Designing a minibinder against a gammaproteobacterial Rep protein

The surface covered by the binder on the target, protein Rep from Gammaproteobacteria, combined a β-sheet with neighbouring helices. It presented backbone groups available for hydrogen bonding, aromatic and aliphatic side chains, and scattered charges.

Target sequence: VRHCPICQWRFSLRWQAHFYHSLPRVAADYPDARWLFLTLTVRNCPITELGDTLTVMNAAFQRLKDRKEFRGVLGWVRTTEVTRGKDGSAHPHFHTLLMVSPSMLSGDGYVKHARWVELWRDCLRVE

Starting binder, 89 residues: QSSSGFPVEMELGENPNVKKPIWGPDANSMRIPAAYPGMSKKELKAFLKRARKKVAKLRSLGSPNADFAADMFDEQLDKLEKMVDEMDQ

A model of the two together, with the target as the first chain:
């Protein structure tokens, strides 16, 4: 696949097989749509600050949805996962599966991974 | 390497300009309540029960897209349930 829409989530063969088996059925109304997996994180925080950190991340995600680069995104499934560092700190992640128009994988709407990272950081820094 | 983590919050959404609902008529911006670190085994079991009910409601919307999303959420809940079953308290 020249523009693999799911490269960031290919860590599990079981999940990958489930996704490919189910995907055409869930996208029936949008037969040309493609899928992009995006992981959005922040630096580790103390457990006592996790609630505030998630609030900041949720606000940043709302701002990300307003960016022009997000126009080709049709829909999303977002899960929040929190892992623990060796020091007991929290490392929250947004695992976001994006259903996108084909233009976001090539051509005028293409957004490469580094640009997504930059956009996320910009959205986190809004004052 | 830390454990697989656990779900804190789940969200569905769609671009307001789409002409056909992706997840179903009432699924837009559906959120499943979060589990937080520090919850007891009893509290996490109660959370799983409530979360499974919300996933069932998502499935009841009757669209293949909602079913796919429900499968994703159920997989995360399955991971949490396994962790909870291994807790002492």
């Amino acid at each position: 696949v020249r523009h693999c829409p799911i490269c960031q989530w290919r860590f599990s063969l079981r999940w990958q097989a489930h996704f490919y088996h189910s995907l055409p059925r869930v996208a029936a109304d949008y037969p040309d749509a493609r899928w992009l997996f995006l992981t959005l994180t922040v630096r580790n925080c103390p457990i006592t600050e996790l609630g505030d950190t998630l609030t900041v991340m949720n606000a940043a995600f709302q701002r990300l949805k307003d960016r022009k680069e997000f126009r080709g995104v049709l829909g999303w499934v977002r899960t929040t996962e929190v892992t623990r560092g060796k020091d007991g700190s929290a490392h929250p992640h947004f695992h976001t599966l994006l259903m996108v128009s084909p233009s976001m994988l090539s051509g005028d709407g293409y957004v490469k991974h580094a640009r997504w990272v930059e956009l996320w950081r910009d959205c986190l820094r809004v004052e | 390497q830390s454990s697989s983590g656990f779900p804190v919050e789940m969200e569905l959404g769609e671009n307001p300009n789409v002409k056909k609902p992706i997840w179903g008529p009432d699924a837009n911006s559906m959120r499943i309540p979060a589990a937080y670190p520090g919850m007891s085994k009893k509290e996490l079991k109660a959370f799983l029960k409530r979360a499974r009910k919300k996933v069932a409601k998502l499935r009841s919307l009757g669209s293949p897209n909602a079913d796919f999303a429900a499968d994703m959420f159920d997989e995360q809940l399955d991971k949490l349930e396994k962790m909870v079953d291994e807790m002492d308290q």

All structures were computed, and each verdict on whether a substitution strengthened, weakened or maintained binding also came from calculation, not measurement. In the starting model, the binder's first strand paired with target residues Trp76 to Val82, the following loop lay against target Tyr30 and Leu74, and the second helix met the region around target Phe19. Each variant was made from the best design so far, called the current lead, and compared with it.

The first variant combined S3H, F6H, L12E and I22A. Binder Ser3 had no stable contact, Phe6 shared a backbone hydrogen bond with target Val82, Leu12 rested on target Val77, and Ile22 nestled among target Tyr30, Leu74 and Met99. The variant ranked lower. It could not be placed reliably on the target. Charging one hydrophobic contact and shortening another were plausible causes, but no substitution was isolated.

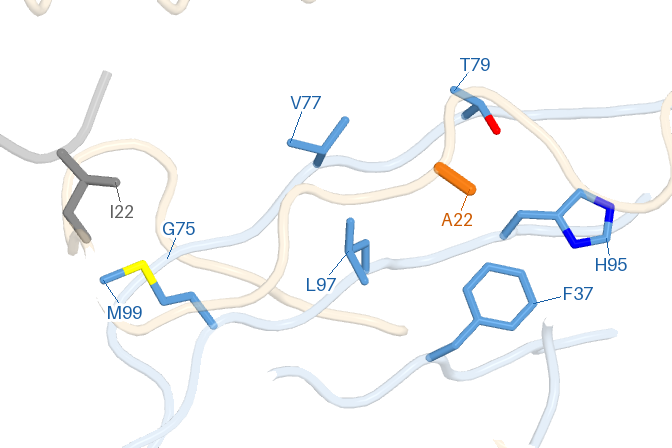
I22A is overlaid on the earlier pose, with the old side chain gray, the new one orange, and target residues including Val77, Leu97 and Met99 blue. Throughout, dashed lines are the polar contacts of just the one model drawn; the text follows the consensus of the predictions, so the two can differ.

G5P replaced a binder loop glycine that only grazed target Glu81, Val82 and Thr83. Predicted binding was about the same, and the starting design remained the current lead. Proline found no lasting contact, and the binder shifted, losing backbone bonds to target Thr80 and Val82 while gaining others to target Arg25. These changes may have cancelled out.

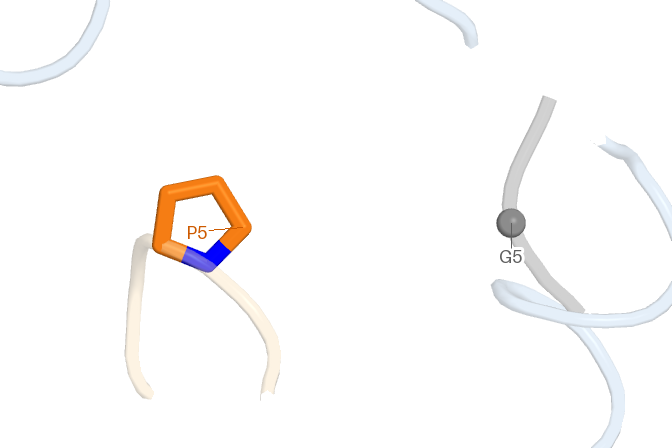
G5P is shown with no target residue close enough to draw.

F6Y, P7L, E14Q and I22L came together. On the binder's first strand, Phe6 bonded through its backbone to target Val82, Pro7 brushed target Thr80, and Glu14 skimmed target Leu74 to Trp76. Loop residue Ile22 touched target Tyr30, Leu74 and Met99. The combination was predicted to boost binding and became the current lead.

Binder Tyr6 kept the backbone bond, while Leu7 and Gln14 made only light contact. In a shifted pose, binder Leu22 lay against target Val26, Tyr30 and Met99 and formed a backbone bond to target Arg25. A better loop fit may have helped, as may removing a proline, which tends to distort strands, but the credit belonged to the set.

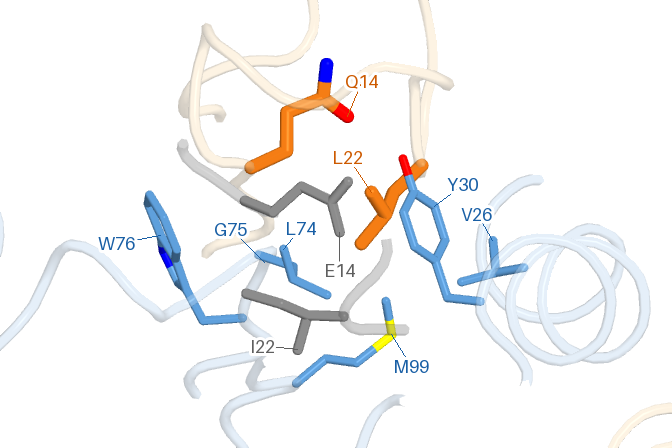
I22L and E14Q are shown with target Val26, Tyr30, Leu74, Gly75, Trp76 and Met99.

A69F enlarged an alanine in the binder's second helix that sat against target Trp35. Predicted binding was weaker. The new ring met target Phe19 instead, the pose moved, and binder Trp23 lost its own contact with that residue. The site probably lacked room for a ring.

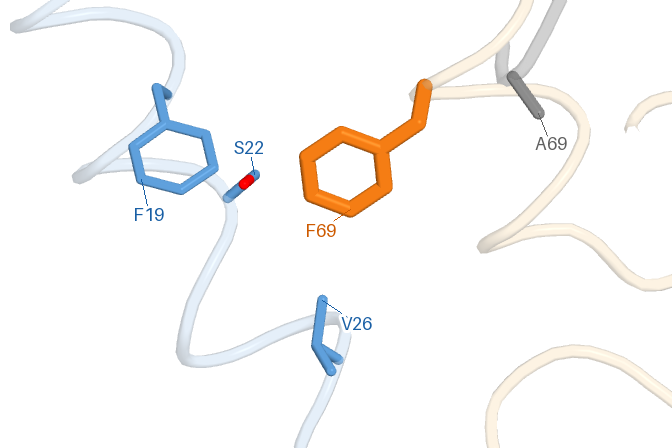
A69F appears beside target Phe19, Ser22 and Val26.

Further along that helix, M72I replaced a methionine touching target Phe37 and Leu97. The substitution was predicted to be tolerated, without a gain, and was not kept. Isoleucine reached the same residues, suggesting that either hydrophobic shape could cover this patch.

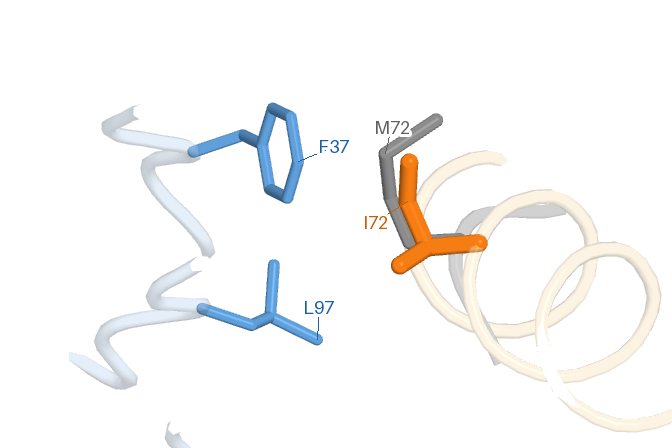
M72I is shown with target Phe37 and Leu97.

R31P altered the binder's second strand, where Arg31 touched and hydrogen-bonded to target Asn58 but also lay near the positive charge of target Arg78. It was predicted to diminish binding. Proline had no steady partner, and binder Glu11 lost its salt bridge to target Lys65 and its hydrogen bond to target Trp76. Disturbing the strand probably outweighed any relief of repulsion.

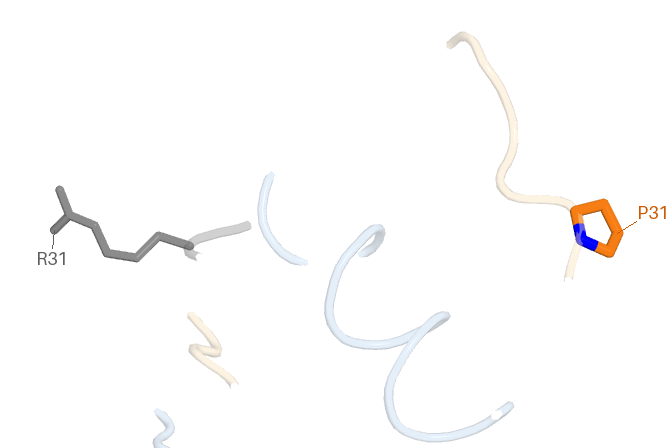
R31P is shown with no target residue within drawing range.

A69G removed the binder methyl group that rested on target Trp35. This variant was predicted to bind more weakly. Glycine scarcely reached the tryptophan, and its flexibility may also have destabilized the helix. Together with A69F, this suggested a site suited to a small side chain.

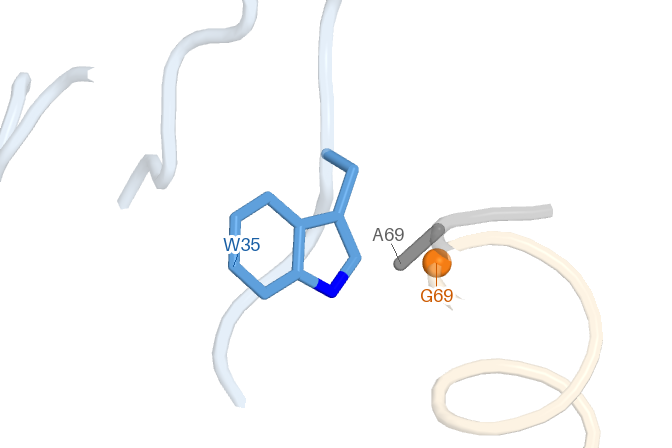
A69G appears next to target Trp35.

P21K exchanged a binder loop proline whose backbone bonded to target Arg25. The variant ranked lower. Lysine preserved that bond, but neighbouring binder Lys20 lost its packing against target Asp29 and its backbone bond to target Tyr30. Proline's rigidity may have held the loop in a useful shape.

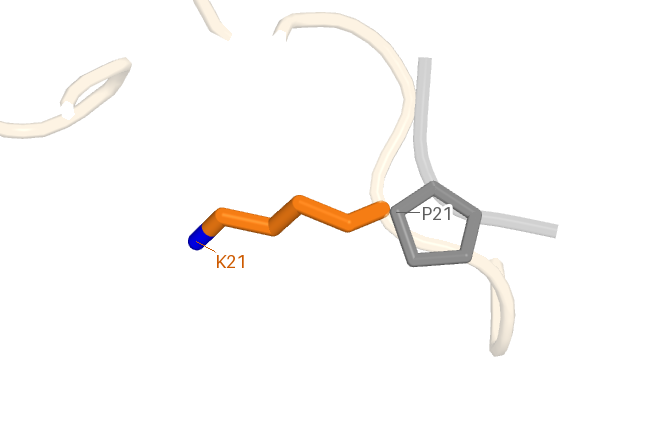
P21K is shown without target residues, none being near enough.

K20R changed the binder lysine that lay against target Asp29 and Tyr30, with a salt bridge to the former and a backbone bond to the latter. Predicted binding was essentially unchanged, so lysine stayed. Arginine reproduced these interactions, as might be expected of another long, positive side chain.

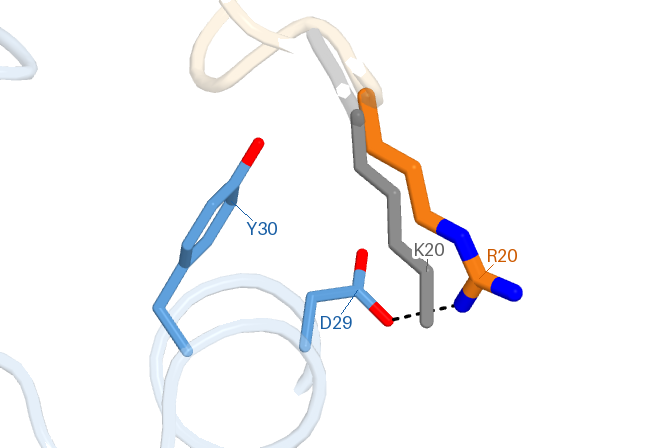
K20R is shown with target Asp29 and Tyr30.

Another variant carried V8I, Q14E, A27Q and F47L. Binder Val8 paired with and touched target Thr80, Gln14 skimmed target Leu74 to Trp76, and Ala27 brushed target Trp15. In the binder's first helix, Phe47 spread across target Leu13, Gln16, Ala17 and Tyr20. The set was predicted to be damaging.

Binder Ile8 added contact with target Val82, Glu14 stayed peripheral, and Gln27 had no stable partner. Binder Leu47 retained only target Ala17. Losing the broad aromatic contact was a reasonable explanation, though it was not tested separately.

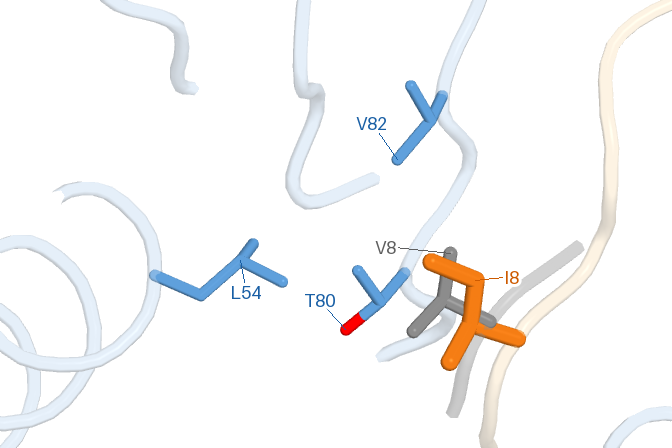
V8I is shown with target Leu54, Thr80 and Val82.

L7M, N15T, K19G and L61V were also made together. Binder Asn15 hydrogen-bonded to the backbone of target Val73 and Leu74 and leaned on the latter. The others made glancing contacts: Leu7 with target Thr79 to Glu81, Lys19 with target Tyr30, and Leu61 with target Pro24 and Ala27. Predicted binding was far weaker.

Binder Thr15 kept the hydrogen bonds but not the packing, Met7 and Gly19 remained marginal, and Val61 lost steady contact. The pose shifted, separating binder Lys20 from the ring of target Tyr30 and binder Ile32 from target Trp15. A loosened loop may have contributed, but the large drop could not be assigned to one substitution.

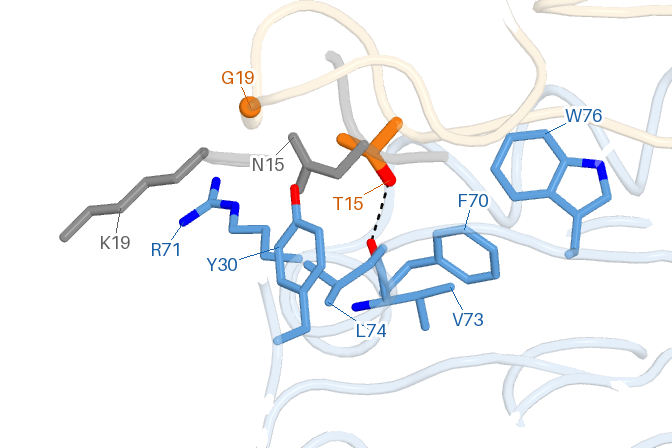
N15T and K19G appear with target residues including Tyr30, Val73 and Leu74.

F73L trimmed a residue in the binder's second helix that contacted target Phe19, Tyr20, Leu23, Trp35, Val77 and Leu97. The variant was predicted to bind more tightly and became the current lead. Leucine gave up target Trp35 and Val77 but kept the rest, while binder Asn65 gained contact with target Trp35. The smaller side chain may have let the helix settle more comfortably, so touching more residues need not mean fitting better.

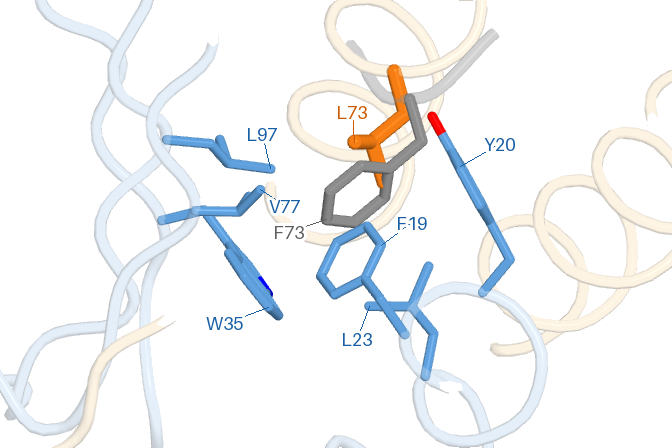
F73L is shown among target Phe19, Tyr20, Leu23, Trp35, Val77 and Leu97.

P64S replaced a loop proline just before the binder's second helix, with no stable target contact. It was predicted to be advantageous and was carried into the current lead. Serine only grazed target Arg34, so the contacts did not explain the gain, although a less constrained backbone might have helped.

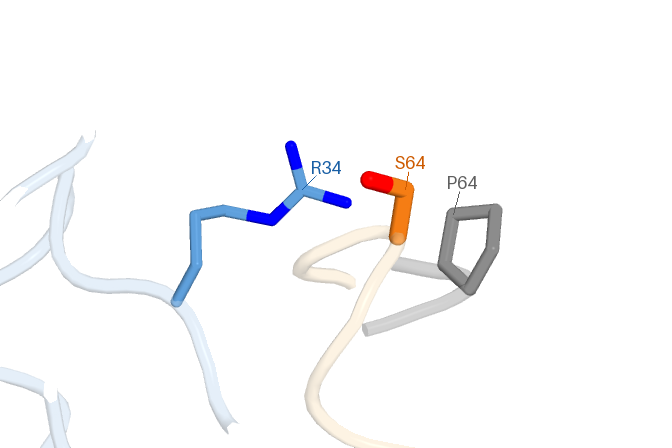
P64S appears near target Arg34.

E75D shortened an acidic residue in the binder's second helix that had no regular partner on the target. The variant ranked about level and was not adopted. Aspartate likewise made no steady contact. Elsewhere, binder Tyr36 gained a hydrogen bond to target Gln16 and binder Arg31 lost its bond to target Asn58, suggesting that R31P had cost more than that bond alone.

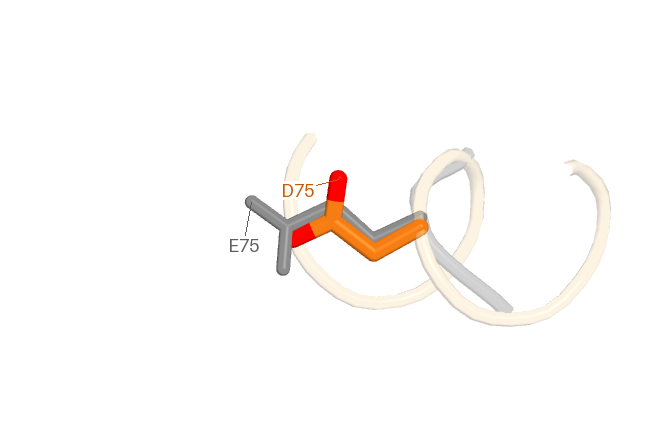
E75D is shown with no target residue nearby to draw.

E9Q, E11W, L22I and A69I were then combined. Binder Glu9 formed a salt bridge with target Arg78, while Glu11 bridged to target Lys65 and Arg78, hydrogen-bonded to target Trp76 and touched target Phe61. Binder Leu22 engaged target Arg25, Val26, Tyr30 and Met99, and Ala69 met target Trp35 and Leu97. The variant ranked far lower.

Binder Gln9 and Trp11 maintained the strand pairing, but the salt bridges vanished despite the tryptophan's extensive packing. In the shifted pose, binder Ile22 lacked the bond to target Arg25, and Ile69 no longer reached target Leu97. Lost charge complementarity probably mattered, though the isoleucines could also have contributed.

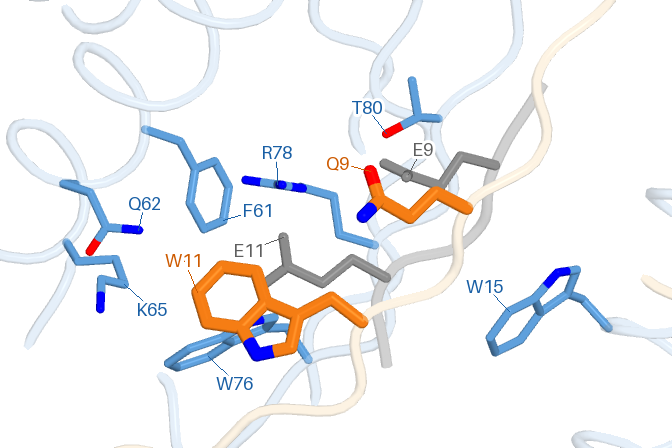
E11W and E9Q are shown with target residues including Phe61, Lys65, Trp76 and Arg78.

L12I reshaped a leucine on the binder's first strand that touched target Trp15, Phe19 and Val77. Predicted binding held steady, and leucine was retained. Of these partners, isoleucine kept only Phe19. Its preference for strands may have offset the reduced contact.

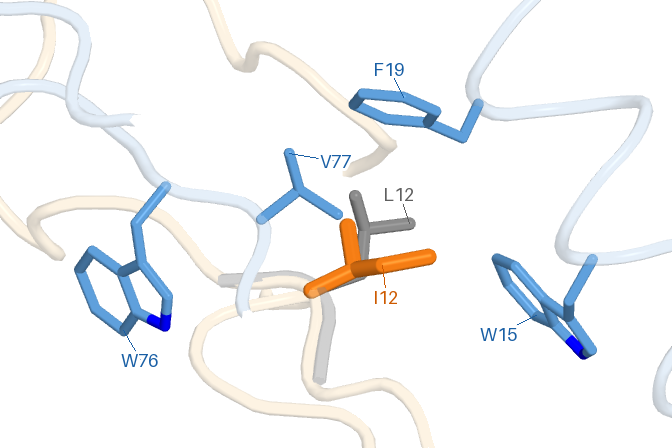
L12I appears with target Trp15, Phe19, Trp76 and Val77.

A51M lengthened an alanine in the binder's first helix that faced target Tyr20. It was predicted to diminish binding. Methionine added target Ala17, but binder Phe47 lost target Tyr20 and binder Leu61 lost target Pro24. The extra bulk may have wedged the helices apart.

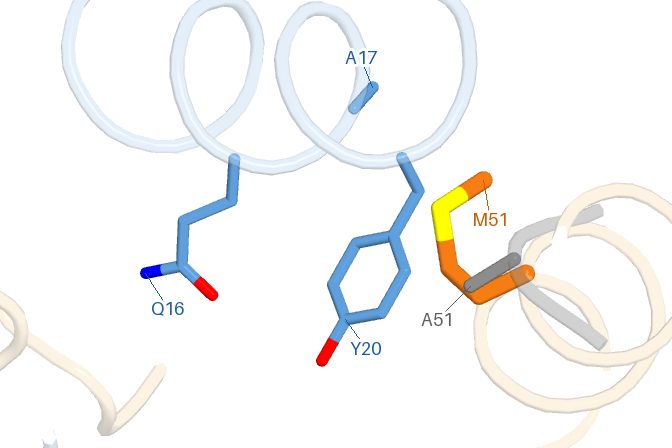
A51M is shown with target Gln16, Ala17 and Tyr20.

Y36H changed a binder loop tyrosine that lay on target Gln8 and Trp9 and hydrogen-bonded to the glutamine. The substitution was predicted to be neutral and was not carried forward. Histidine held only target Trp9, implying that the glutamine contact added little.

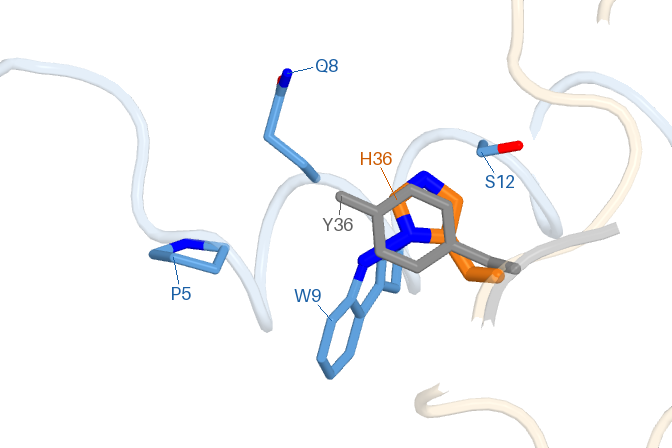
Y36H appears beside target Pro5, Gln8, Trp9 and Ser12.

K20Y put an aromatic ring in place of the binder lysine that bridged to target Asp29 and lay along target Tyr30. Predicted binding was weaker. Tyrosine made no persistent contact. Since arginine had been tolerated, the position appeared to favor a flexible, positive side chain.

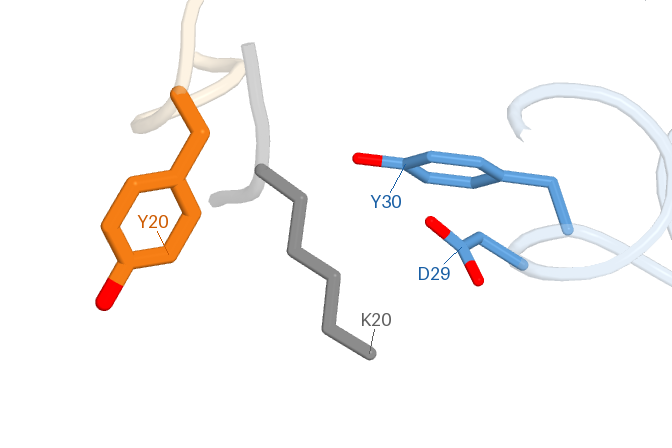
K20Y is shown with target Asp29 and Tyr30.

The best design overall was the one produced by P64S, which also carried F6Y, P7L, E14Q, I22L and F73L. Its predicted binding was far stronger than that of the starting design, and its interface was modelled with confidence.

Final sequence: QSSSGYLVEMELGQNPNVKKPLWGPDANSMRIPAAYPGMSKKELKAFLKRARKKVAKLRSLGSSNADFAADMLDEQLDKLEKMVDEMDQ

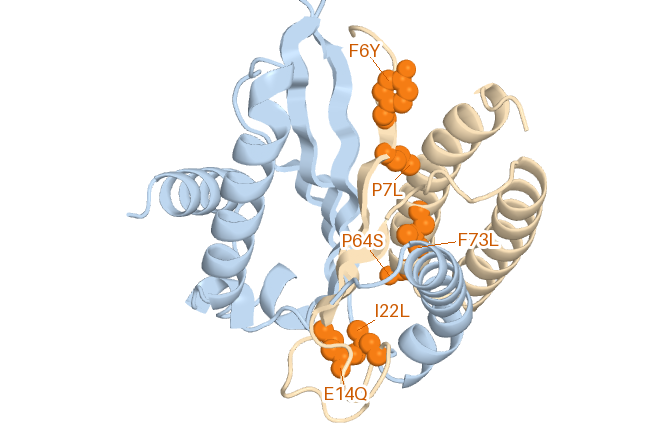
The whole final complex is shown with the target pale blue, the binder pale orange, and side chains that differ from the start as orange spheres.

The predictions favored a binder whose residues 6 to 13 paired as a strand with target Trp76 to Val82, with acidic side chains at binder positions 9 and 11 facing the basic patch of target Lys65 and Arg78. In the following binder loop, they favored lysine or arginine at 20 for target Asp29, proline at 21, and leucine at 22 against target Val26, Tyr30 and Met99. The side-chain preferences at 9, 11 and 22 were less certain, because they came only from combined substitutions.

On the binder's helices, the models favored closely fitted hydrophobic side chains: alanine at 51 and 69 against target Tyr20 and Trp35 respectively, methionine or isoleucine at 72, leucine over phenylalanine at 73, and probably phenylalanine at 47. Serine was preferred to proline at binder position 64. The predictions argued against bulk at the alanine sites, glycine at 69, proline at 31 in the second strand, and removal of the charges that complemented the target.